Mutations in a computed 80-residue minibinder against the HTH-type transcriptional regulator BetI

The target is the HTH-type transcriptional regulator BetI, modelled with this sequence: MPKLGMQSIRRRQLIDATLEAINEVGMHDATIAQIARRAGVSTGIISHYFRDKNGLLEATMRDITSQLRDAVLNRLHALPQGSAEQRLQAIVGGNFDETQVSSAAMKAWLAFWASSMHQPMLYRLQQVSSRRLLSNLVSEFRRELPREQAQEAGYGLAALIDGLWLRAALSGKPLDKTRANSLTRHFITQHLPTD
The starting design, an 80-residue minibinder and the first reference, has this sequence: SSEVLSRMSEEDLRQTAKFVLSLNILILYPDETKEELIEIIIVQTLLDIVDEVIDFLRNKMPFLTEEELDEIEEDFYYPQ

In silico complex, binder last:
């Protein structure tokens, strides 16, 4: 369990420094010393609160997933009586929020996904993050579809979101939000009743 | 799976899931199974609303001890 009680300002500085290090040199080549220097803290503080680089990556990814939830909630708050289509597109929009599609965030997510295959604590966080996305999408599809059809539509939309995100991350170009929104909207309308 | 959540009644889990979903602006459906209710509680509480959910449980589920609440809180940070 990561140690709690560090000042929120220093935690923010460490997370930002970790993102910058991953963005500049990748997870493998990022060192605790580089991260400590960027954050303006000692390496001893990192060892004490996070133990190692994987613990720091875990804390960073918990913050990024919290930002993802915030991005989704902010959009849903604007649509308290929105249709299933409108709310589904809001959930999609949160996944393409600027906090999730910056160069640093994309590289951090890719490093996290790769590391999670070999690190049990990271694997659990990755699984819950994936399950949360599916839960959000299925809940909205359930407004118009029976359980099994909603589950299939939710799975398909989650895969489309991840695929669009991944292709942008690997392209070296910013995500084309207009195309991403158009493709996801088309998917959503194909899976919802016309009435 | 969470040992303490698994021992709660389906109705208490439903009330908890309803609270968690309301904080996420999502709808609870009447046909969710006990296992689905536990899944909802775990994946929708993660990090952002832990304190709110623990406070809800403390106030609405007085049969839960502080030790049991600590176990549930740990499940929110380290889900199975």
């Amino acid at each position: 369990m990561p140690k709690l009680g560090m000042q929120s300002i220093r935690r923010r500085q460490l997370i930002d420094a970790t993102l910058e290090a991953i963005n500049e040199v990748g997870m493998h080549d990022a060192t605790i010393a580089q991260i400590a220097r960027r954050a303006g803290v000692s390496t001893g503080i990192i060892s004490h609160y996070f133990r190692d680089k994987n613990g720091l990556l875990e804390a960073t990814m918990r913050d990024i997933t919290s930002q993802l939830r915030d991005a989704v909630l902010n959009r849903l708050h604007a649509l308290p009586q929105g249709s299933a289509e409108q709310r589904l597109q809001a959930i999609v929009g949160g996944n393409f929020d600027e906090t999730q599609v910056s160069s640093a965030a994309m590289k951090a997510w890719l490093a996290f996904w790769a590391s999670s295959m070999h690190q049990p604590m990271l694997y659990r966080l990755q699984q819950v993050s994936s399950r949360r996305l599916l839960s959000n999408l299925v809940s909205e599809f359930r407004r118009e579809l029976p359980r099994e059809q909603a589950q299939e539509a939710g799975y398909g939309l989650a895969a489309l979101i991840d695929g669009l995100w991944l292709r942008a991350a690997l392209s070296g170009k910013p995500l084309d939000k207009t195309r991403a929104n158009s493709l996801t909207r088309h998917f959503i309308t194909q899976h919802l009743p016309t009435d | 799976s969470s040992e303490v959540l698994s021992r709660m009644s389906e109705e208490d889990l439903r009330q908890t899931a309803k609270f968690v979903l309301s904080l996420n602006i999502l709808i609870l459906y009447p046909d969710e199974t006990k296992e689905e209710l536990i899944e909802i509680i775990i994946v929708q509480t993660l990090l952002d609303i832990v304190d709110e959910v623990i406070d809800f449980l403390r106030n609405k589920m007085p049969f839960l001890t502080e030790e049991e609440l600590d176990e549930i809180e740990e499940d929110f940070y380290y889900p199975q």
Every structure and every change in binding described here is computed rather than measured, and any of them may be mistaken.

The first design carries Q80→D, at the end of the binder's C-terminal loop. In the reference, the side chain of Q80 packs against R124 of the target. The mutation shortens the side chain and gives it a negative charge. Computed binding goes down, and the starting design remains the reference. D80 makes no steady contact with the target, although the backbone of the binder's I27 gains a hydrogen bond to the target's S139. A likely reason is that the shorter D80 gives up the packing of Q80 without forming a charge pair with R124 in its place.

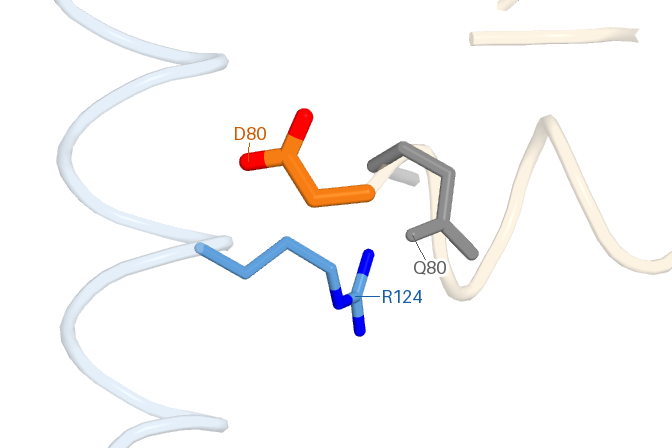
Close-up of Q80→D near R124 of the target, with the old side chain in gray, the new one in orange and the target residue in blue. In every panel, a dashed line is a polar contact in that particular model; some don't hold up in repeat predictions, and the text doesn't count them.

The next design carries N24→P, in the loop that follows helix 2 of the binder. N24 hydrogen-bonds to the target's R69, and the mutation replaces this polar side chain with a compact, nonpolar one. The design outperforms the reference in silico and becomes the new reference. P24 packs on the target's L73, and its backbone hydrogen-bonds to R87. Nearby, the backbone of L23 gains a hydrogen bond to H77, I25 moves its packing from L73 to P80, and L26 adds packing on E140. The nonpolar proline probably suits L73 better than asparagine does, and the added contacts of its neighbors may outweigh the lost bond to R69.

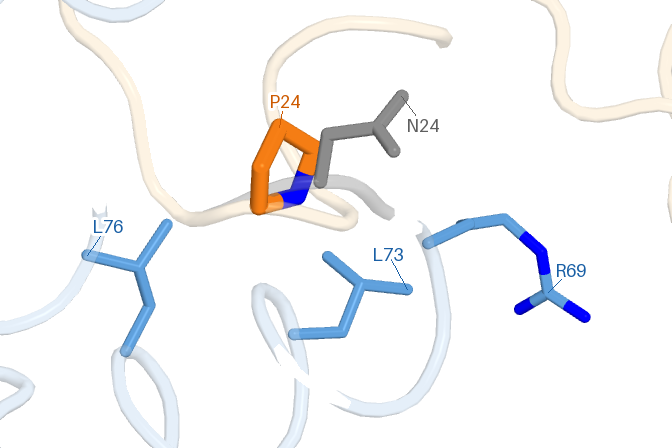
Close-up of N24→P, with the target's R69, L73 and L76.

Three mutations come together in the next design: E36→D + V43→L + Y78→N. E36 and V43 lie on helix 3 of the binder, and Y78 lies in the C-terminal loop. E36 forms a salt bridge with the target's R147, V43 packs on R131 and R132 while its backbone hydrogen-bonds to R132, and Y78 packs on M121. The modelled interface deteriorates by a large margin, and the reference is unchanged. The model does not settle on a binding pose, so no new contacts can be read. The loss of the tyrosine's aromatic bulk next to M121 is one possible cause, but the three mutations cannot be separated.

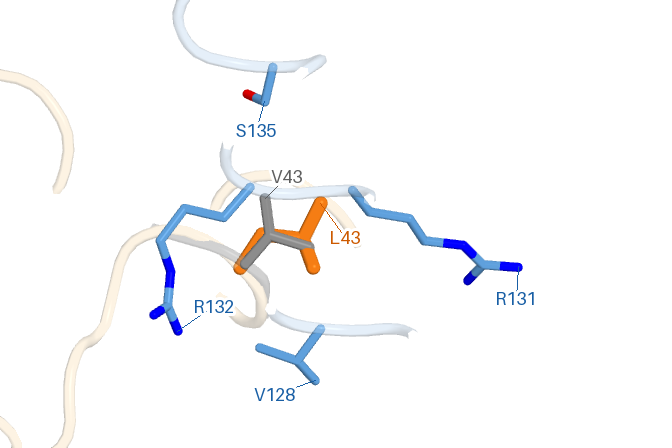
Close-up of V43→L, with the target's V128, R131, R132 and S135.

The next design carries L46→K, in the loop after helix 3. L46 packs on the target's R69, L73 and R132, a site with one nonpolar residue and two positive ones. The mutation puts a positive charge there. In the predictions this design ranks far lower, and the reference keeps L46. No dependable pose emerges. Repulsion between K46 and the two arginines is a likely reason, along with the poor match between a charged side chain and L73.

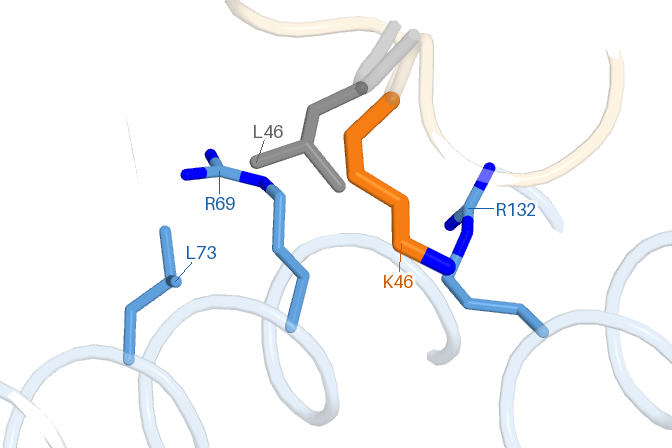
Close-up of L46→K, laid onto the pose of the earlier design, with the target's R69, L73 and R132.

L26→K follows, in the loop after helix 2. L26 packs on the target's N136, S139 and E140, so its surroundings are largely polar, and one of them is acidic. Predicted binding falls sharply, and L26 stays in the reference. The model finds no pose it can trust. A lysine could in principle pair with E140, so the contacts do not explain this result.

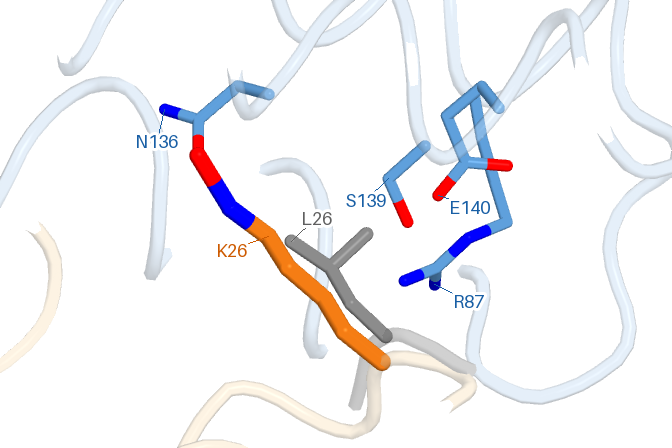
Close-up of L26→K, with the target's R87, N136, S139 and E140.

The next design combines Y29→M + E36→L + Y77→K. The side chain of Y29, in the loop before helix 3, hydrogen-bonds to the target backbone at S139 and R143 and packs on S139 and R142. E36 holds its salt bridge with R147, and Y77, on helix 5, contributes a hydrogen bond from its backbone to R62. The design underperforms the reference by a wide margin in silico and is not carried forward. Its placement on the target is unresolved. Methionine cannot replace the tyrosine's hydrogen bonds, and leucine cannot replace the glutamate's charge, so either loss could contribute, but the design does not show which mutation matters most.

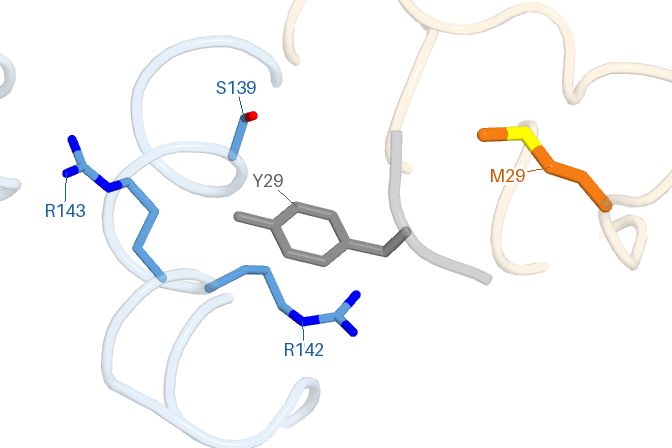
Close-up of Y29→M, laid onto the pose of the earlier design, with the target's S139, R142 and R143.

Y29→F tests the same loop position alone. It keeps the aromatic ring of Y29 and removes only the hydroxyl group, which the side chain needs for its hydrogen bonds to the backbone of S139 and R143. The modelled interface becomes much worse, and Y29 is retained. Again the prediction gives no reliable pose. Because the ring is still present, the lost hydroxyl is the likely cause.

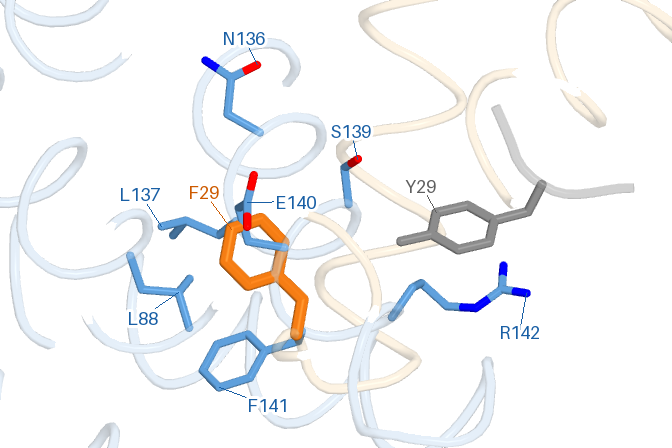
Close-up of Y29→F, laid onto the pose of the earlier design, with target residues including N136, S139, E140 and R142.

In the next design, E39→R reverses a charge on helix 3. E39 forms a salt bridge with the target's R131. Computed binding goes down steeply, and the reference does not change. The variant has no well-defined pose. Arginine facing arginine would be expected to repel, which fits the result.

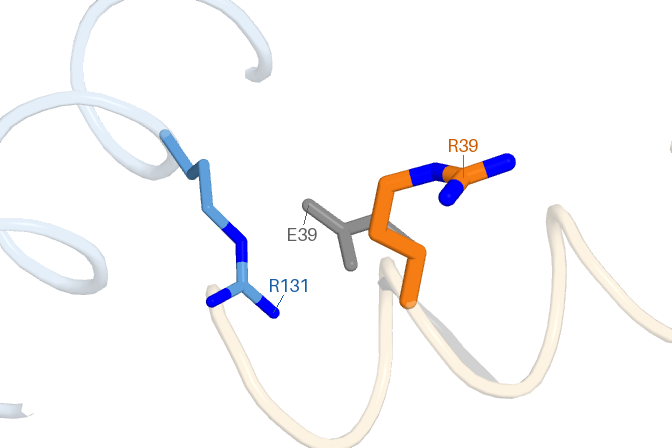
Close-up of E39→R, laid onto the pose of the earlier design, with the target's R131.

L46→F returns to the loop after helix 3, where L46 packs on R69, L73 and R132 of the target. The mutation keeps the side chain nonpolar but makes it larger and aromatic. The design ranks far better in the predictions and becomes the reference. F46 now packs on L125, V128 and R132, and its backbone hydrogen-bonds to R132. The backbone of Q44 also gains a hydrogen bond to R69. The larger side chain probably gains from its contact with the nonpolar L125 and V128.

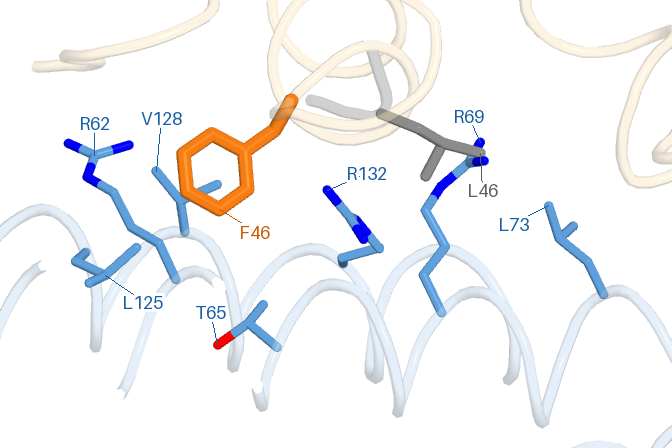
Close-up of L46→F, with target residues including L73, L125, V128 and R132.

With F46 in place, E39→R is modelled a second time. E39 still forms its salt bridge with the target's R131 in the new reference. The design falls far below the reference in silico, and E39 stays. As before, the model cannot place the variant with confidence. The same inference applies: a positive side chain is poorly suited to a position facing R131, and the change at position 46 does not alter that.

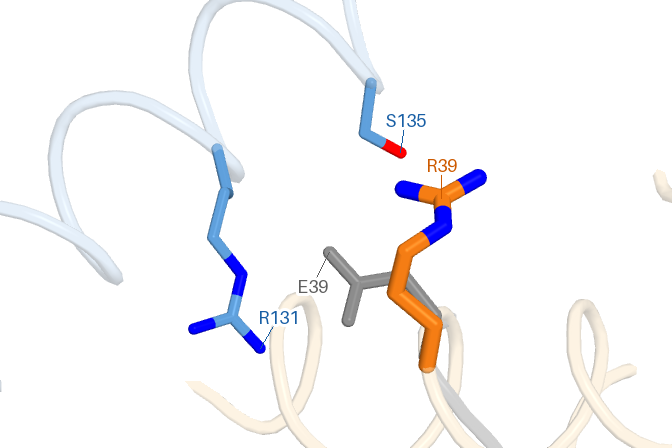
Close-up of E39→R in the design with F46, laid onto the pose of the earlier design, with the target's R131 and S135.

P24→E places an acid in the loop after helix 2. In the current reference, the backbone of P24 hydrogen-bonds to the target's R87. Predicted binding drops by a large amount, and P24 is kept. E24 does find partners, packing on R69 and forming salt bridges with R69 and R132. However, the bond to R87 is lost, as are the backbone hydrogen bond from L23 to H77, the packing of I25 on P80 and the packing of L26 on S139. The new charge pairs apparently do not repay the loss of these surrounding contacts.

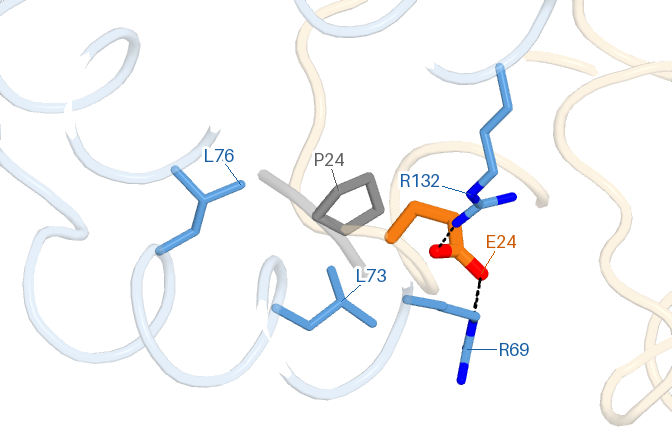
Close-up of P24→E, with the target's R69, L73, L76 and R132.

D48→L changes the loop after helix 3. D48 hydrogen-bonds to the target's S66, packs on S66 and R69, and forms salt bridges with R69 and R132, though it also sits close to the like charge of D70. The design ranks lower in silico, and D48 remains in the reference. L48 keeps only the packing on R69. The backbone of L47 gains a hydrogen bond to R69, while the backbone of Q44 loses its own. Leucine cannot pair with the arginines, which may explain the decline even though the clash of charge with D70 is also removed.

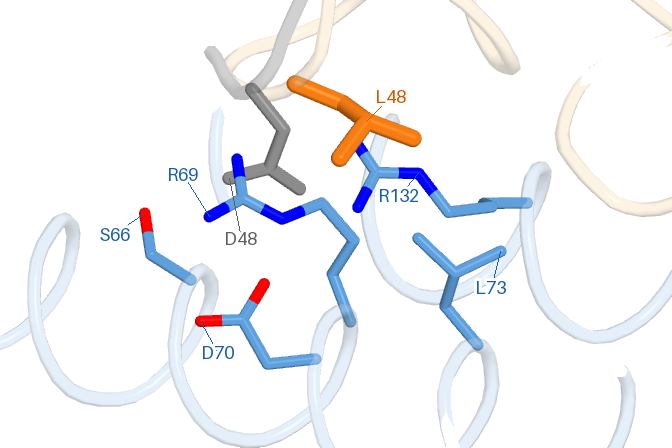
Close-up of D48→L, with the target's S66, R69, D70, L73 and R132.

D31→L removes a charge from the loop before helix 3. The side chain of D31 forms salt bridges with the target's R142 and R147, and its backbone hydrogen-bonds to R147. The modelled interface deteriorates severely, and the reference keeps D31. No trustworthy pose is found. The probable reason is that a nonpolar side chain leaves two arginines without their acidic partner.

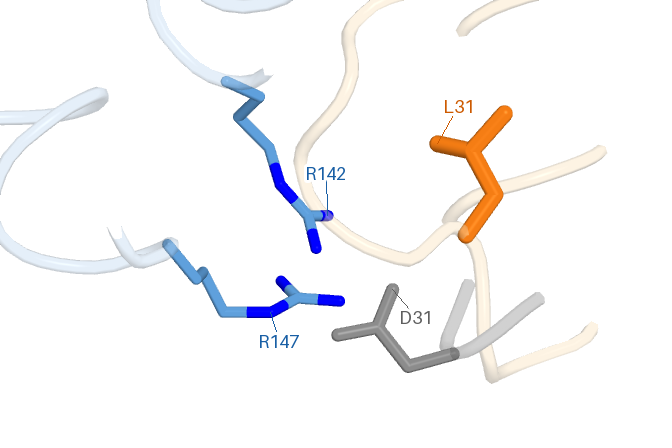
Close-up of D31→L, laid onto the pose of the earlier design, with the target's R142 and R147.

E39→K brings a different positive side chain to helix 3, in place of the glutamate that pairs with R131. The design ranks much worse by prediction, and the reference is unchanged. Here the binder shifts on the target, and K39 has no steady contact. I25 gains packing on L73 and L26 on S135, but the backbone hydrogen bonds from L23 to H77 and from P24 to R87 disappear, as does the packing of I25 on P80. Repulsion between K39 and R131 is again a plausible cause.

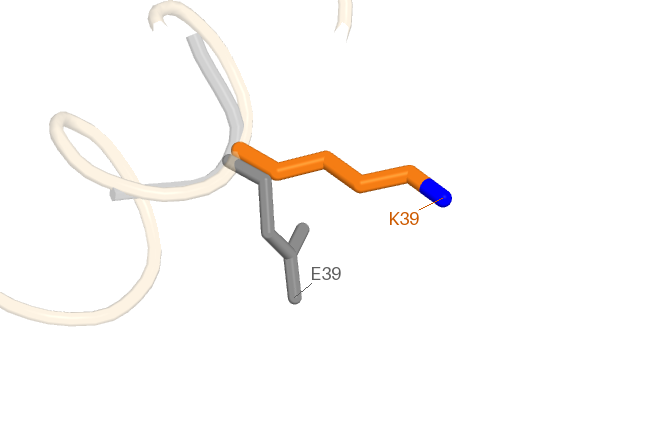
Close-up of E39→K, with the old binder laid onto the new pose and no target residue close enough to be drawn.

The next design joins three loop mutations, L26→Q + L47→D + D48→G. L26 packs on the target's N136, S139 and E140. L47 packs on R62 and T65, and D48 holds the contacts with S66, R69 and R132 described above. Computed binding goes up, and this design becomes the reference. The side chain of Q26 hydrogen-bonds to the backbone of N136 and to E140 while packing on S139. D47 packs on R62 and forms a salt bridge with it. G48 has only marginal contact with R69, and Q44 loses its hydrogen bonds to R69 and S135. The polar Q26 and the acidic D47 both match their surroundings, which may offset what is lost at D48, but the separate effects are unknown.

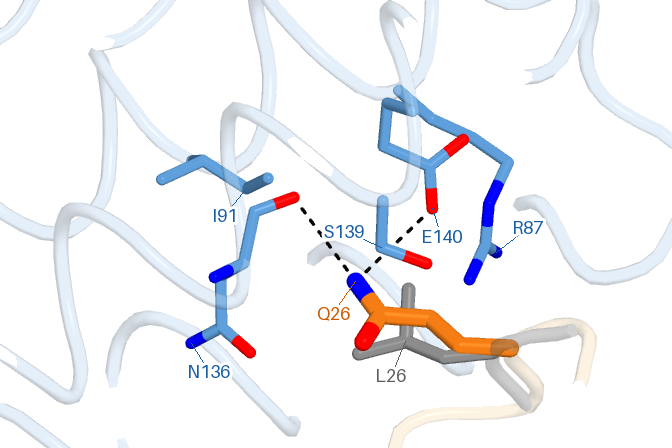
Close-up of L26→Q, with the target's R87, I91, N136, S139 and E140.

This last reference is the best design overall, and it ranks far better than the starting design in the predictions. It differs from the start by N24→P, L26→Q, L46→F, L47→D and D48→G, and has this sequence: SSEVLSRMSEEDLRQTAKFVLSLPIQILYPDETKEELIEIIIVQTFDGIVDEVIDFLRNKMPFLTEEELDEIEEDFYYPQ

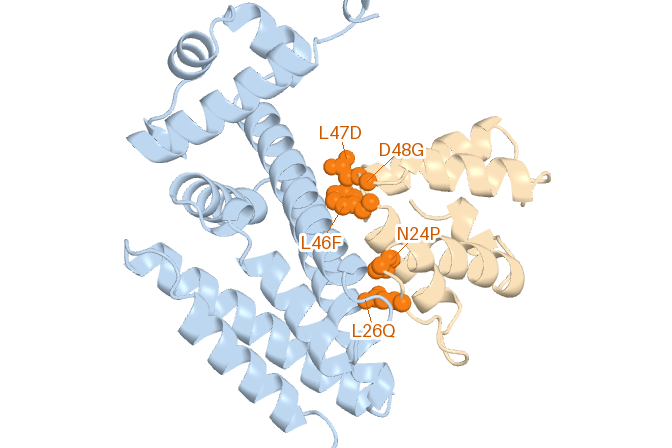
The whole final complex, with the target in pale blue, the binder in pale orange and the side chains that differ from the start as orange spheres.

Taken together, the predictions favor a binder that answers an arginine-rich surface with well-placed acids and fills its few nonpolar patches. D31, facing R142 and R147, is best kept acidic. So is position 39, where both arginine and lysine are strongly disfavored, although E39 has no listed contact in the best design. E36 pairs with R147 and is worth keeping, but it was changed only alongside other residues, so its own weight is uncertain. An acid is not favorable everywhere near an arginine: E24 and D80 both lower predicted binding.

Position 46 needs a large nonpolar side chain to meet L125 and V128, with phenylalanine favored over leucine and lysine strongly disfavored. Position 24 favors proline, which accompanies a set of backbone and packing contacts around L73, H77, P80 and R87. Position 29 needs tyrosine, since removing its hydroxyl alone is costly in the model. Position 26 does not tolerate lysine, while glutamine appears only in a favorable combination. In the loop at 47 and 48, an acid facing R62 or R69 seems useful: leucine at 48 is unfavorable when 47 is also leucine, whereas glycine there is accepted alongside D47. V43, Y77 and Y78 also contact the target, but their mutations were never isolated, so keeping them is a cautious choice rather than a demonstrated need. Above all, the predictions advise against adding positive charge to the binder where it faces the target's arginines.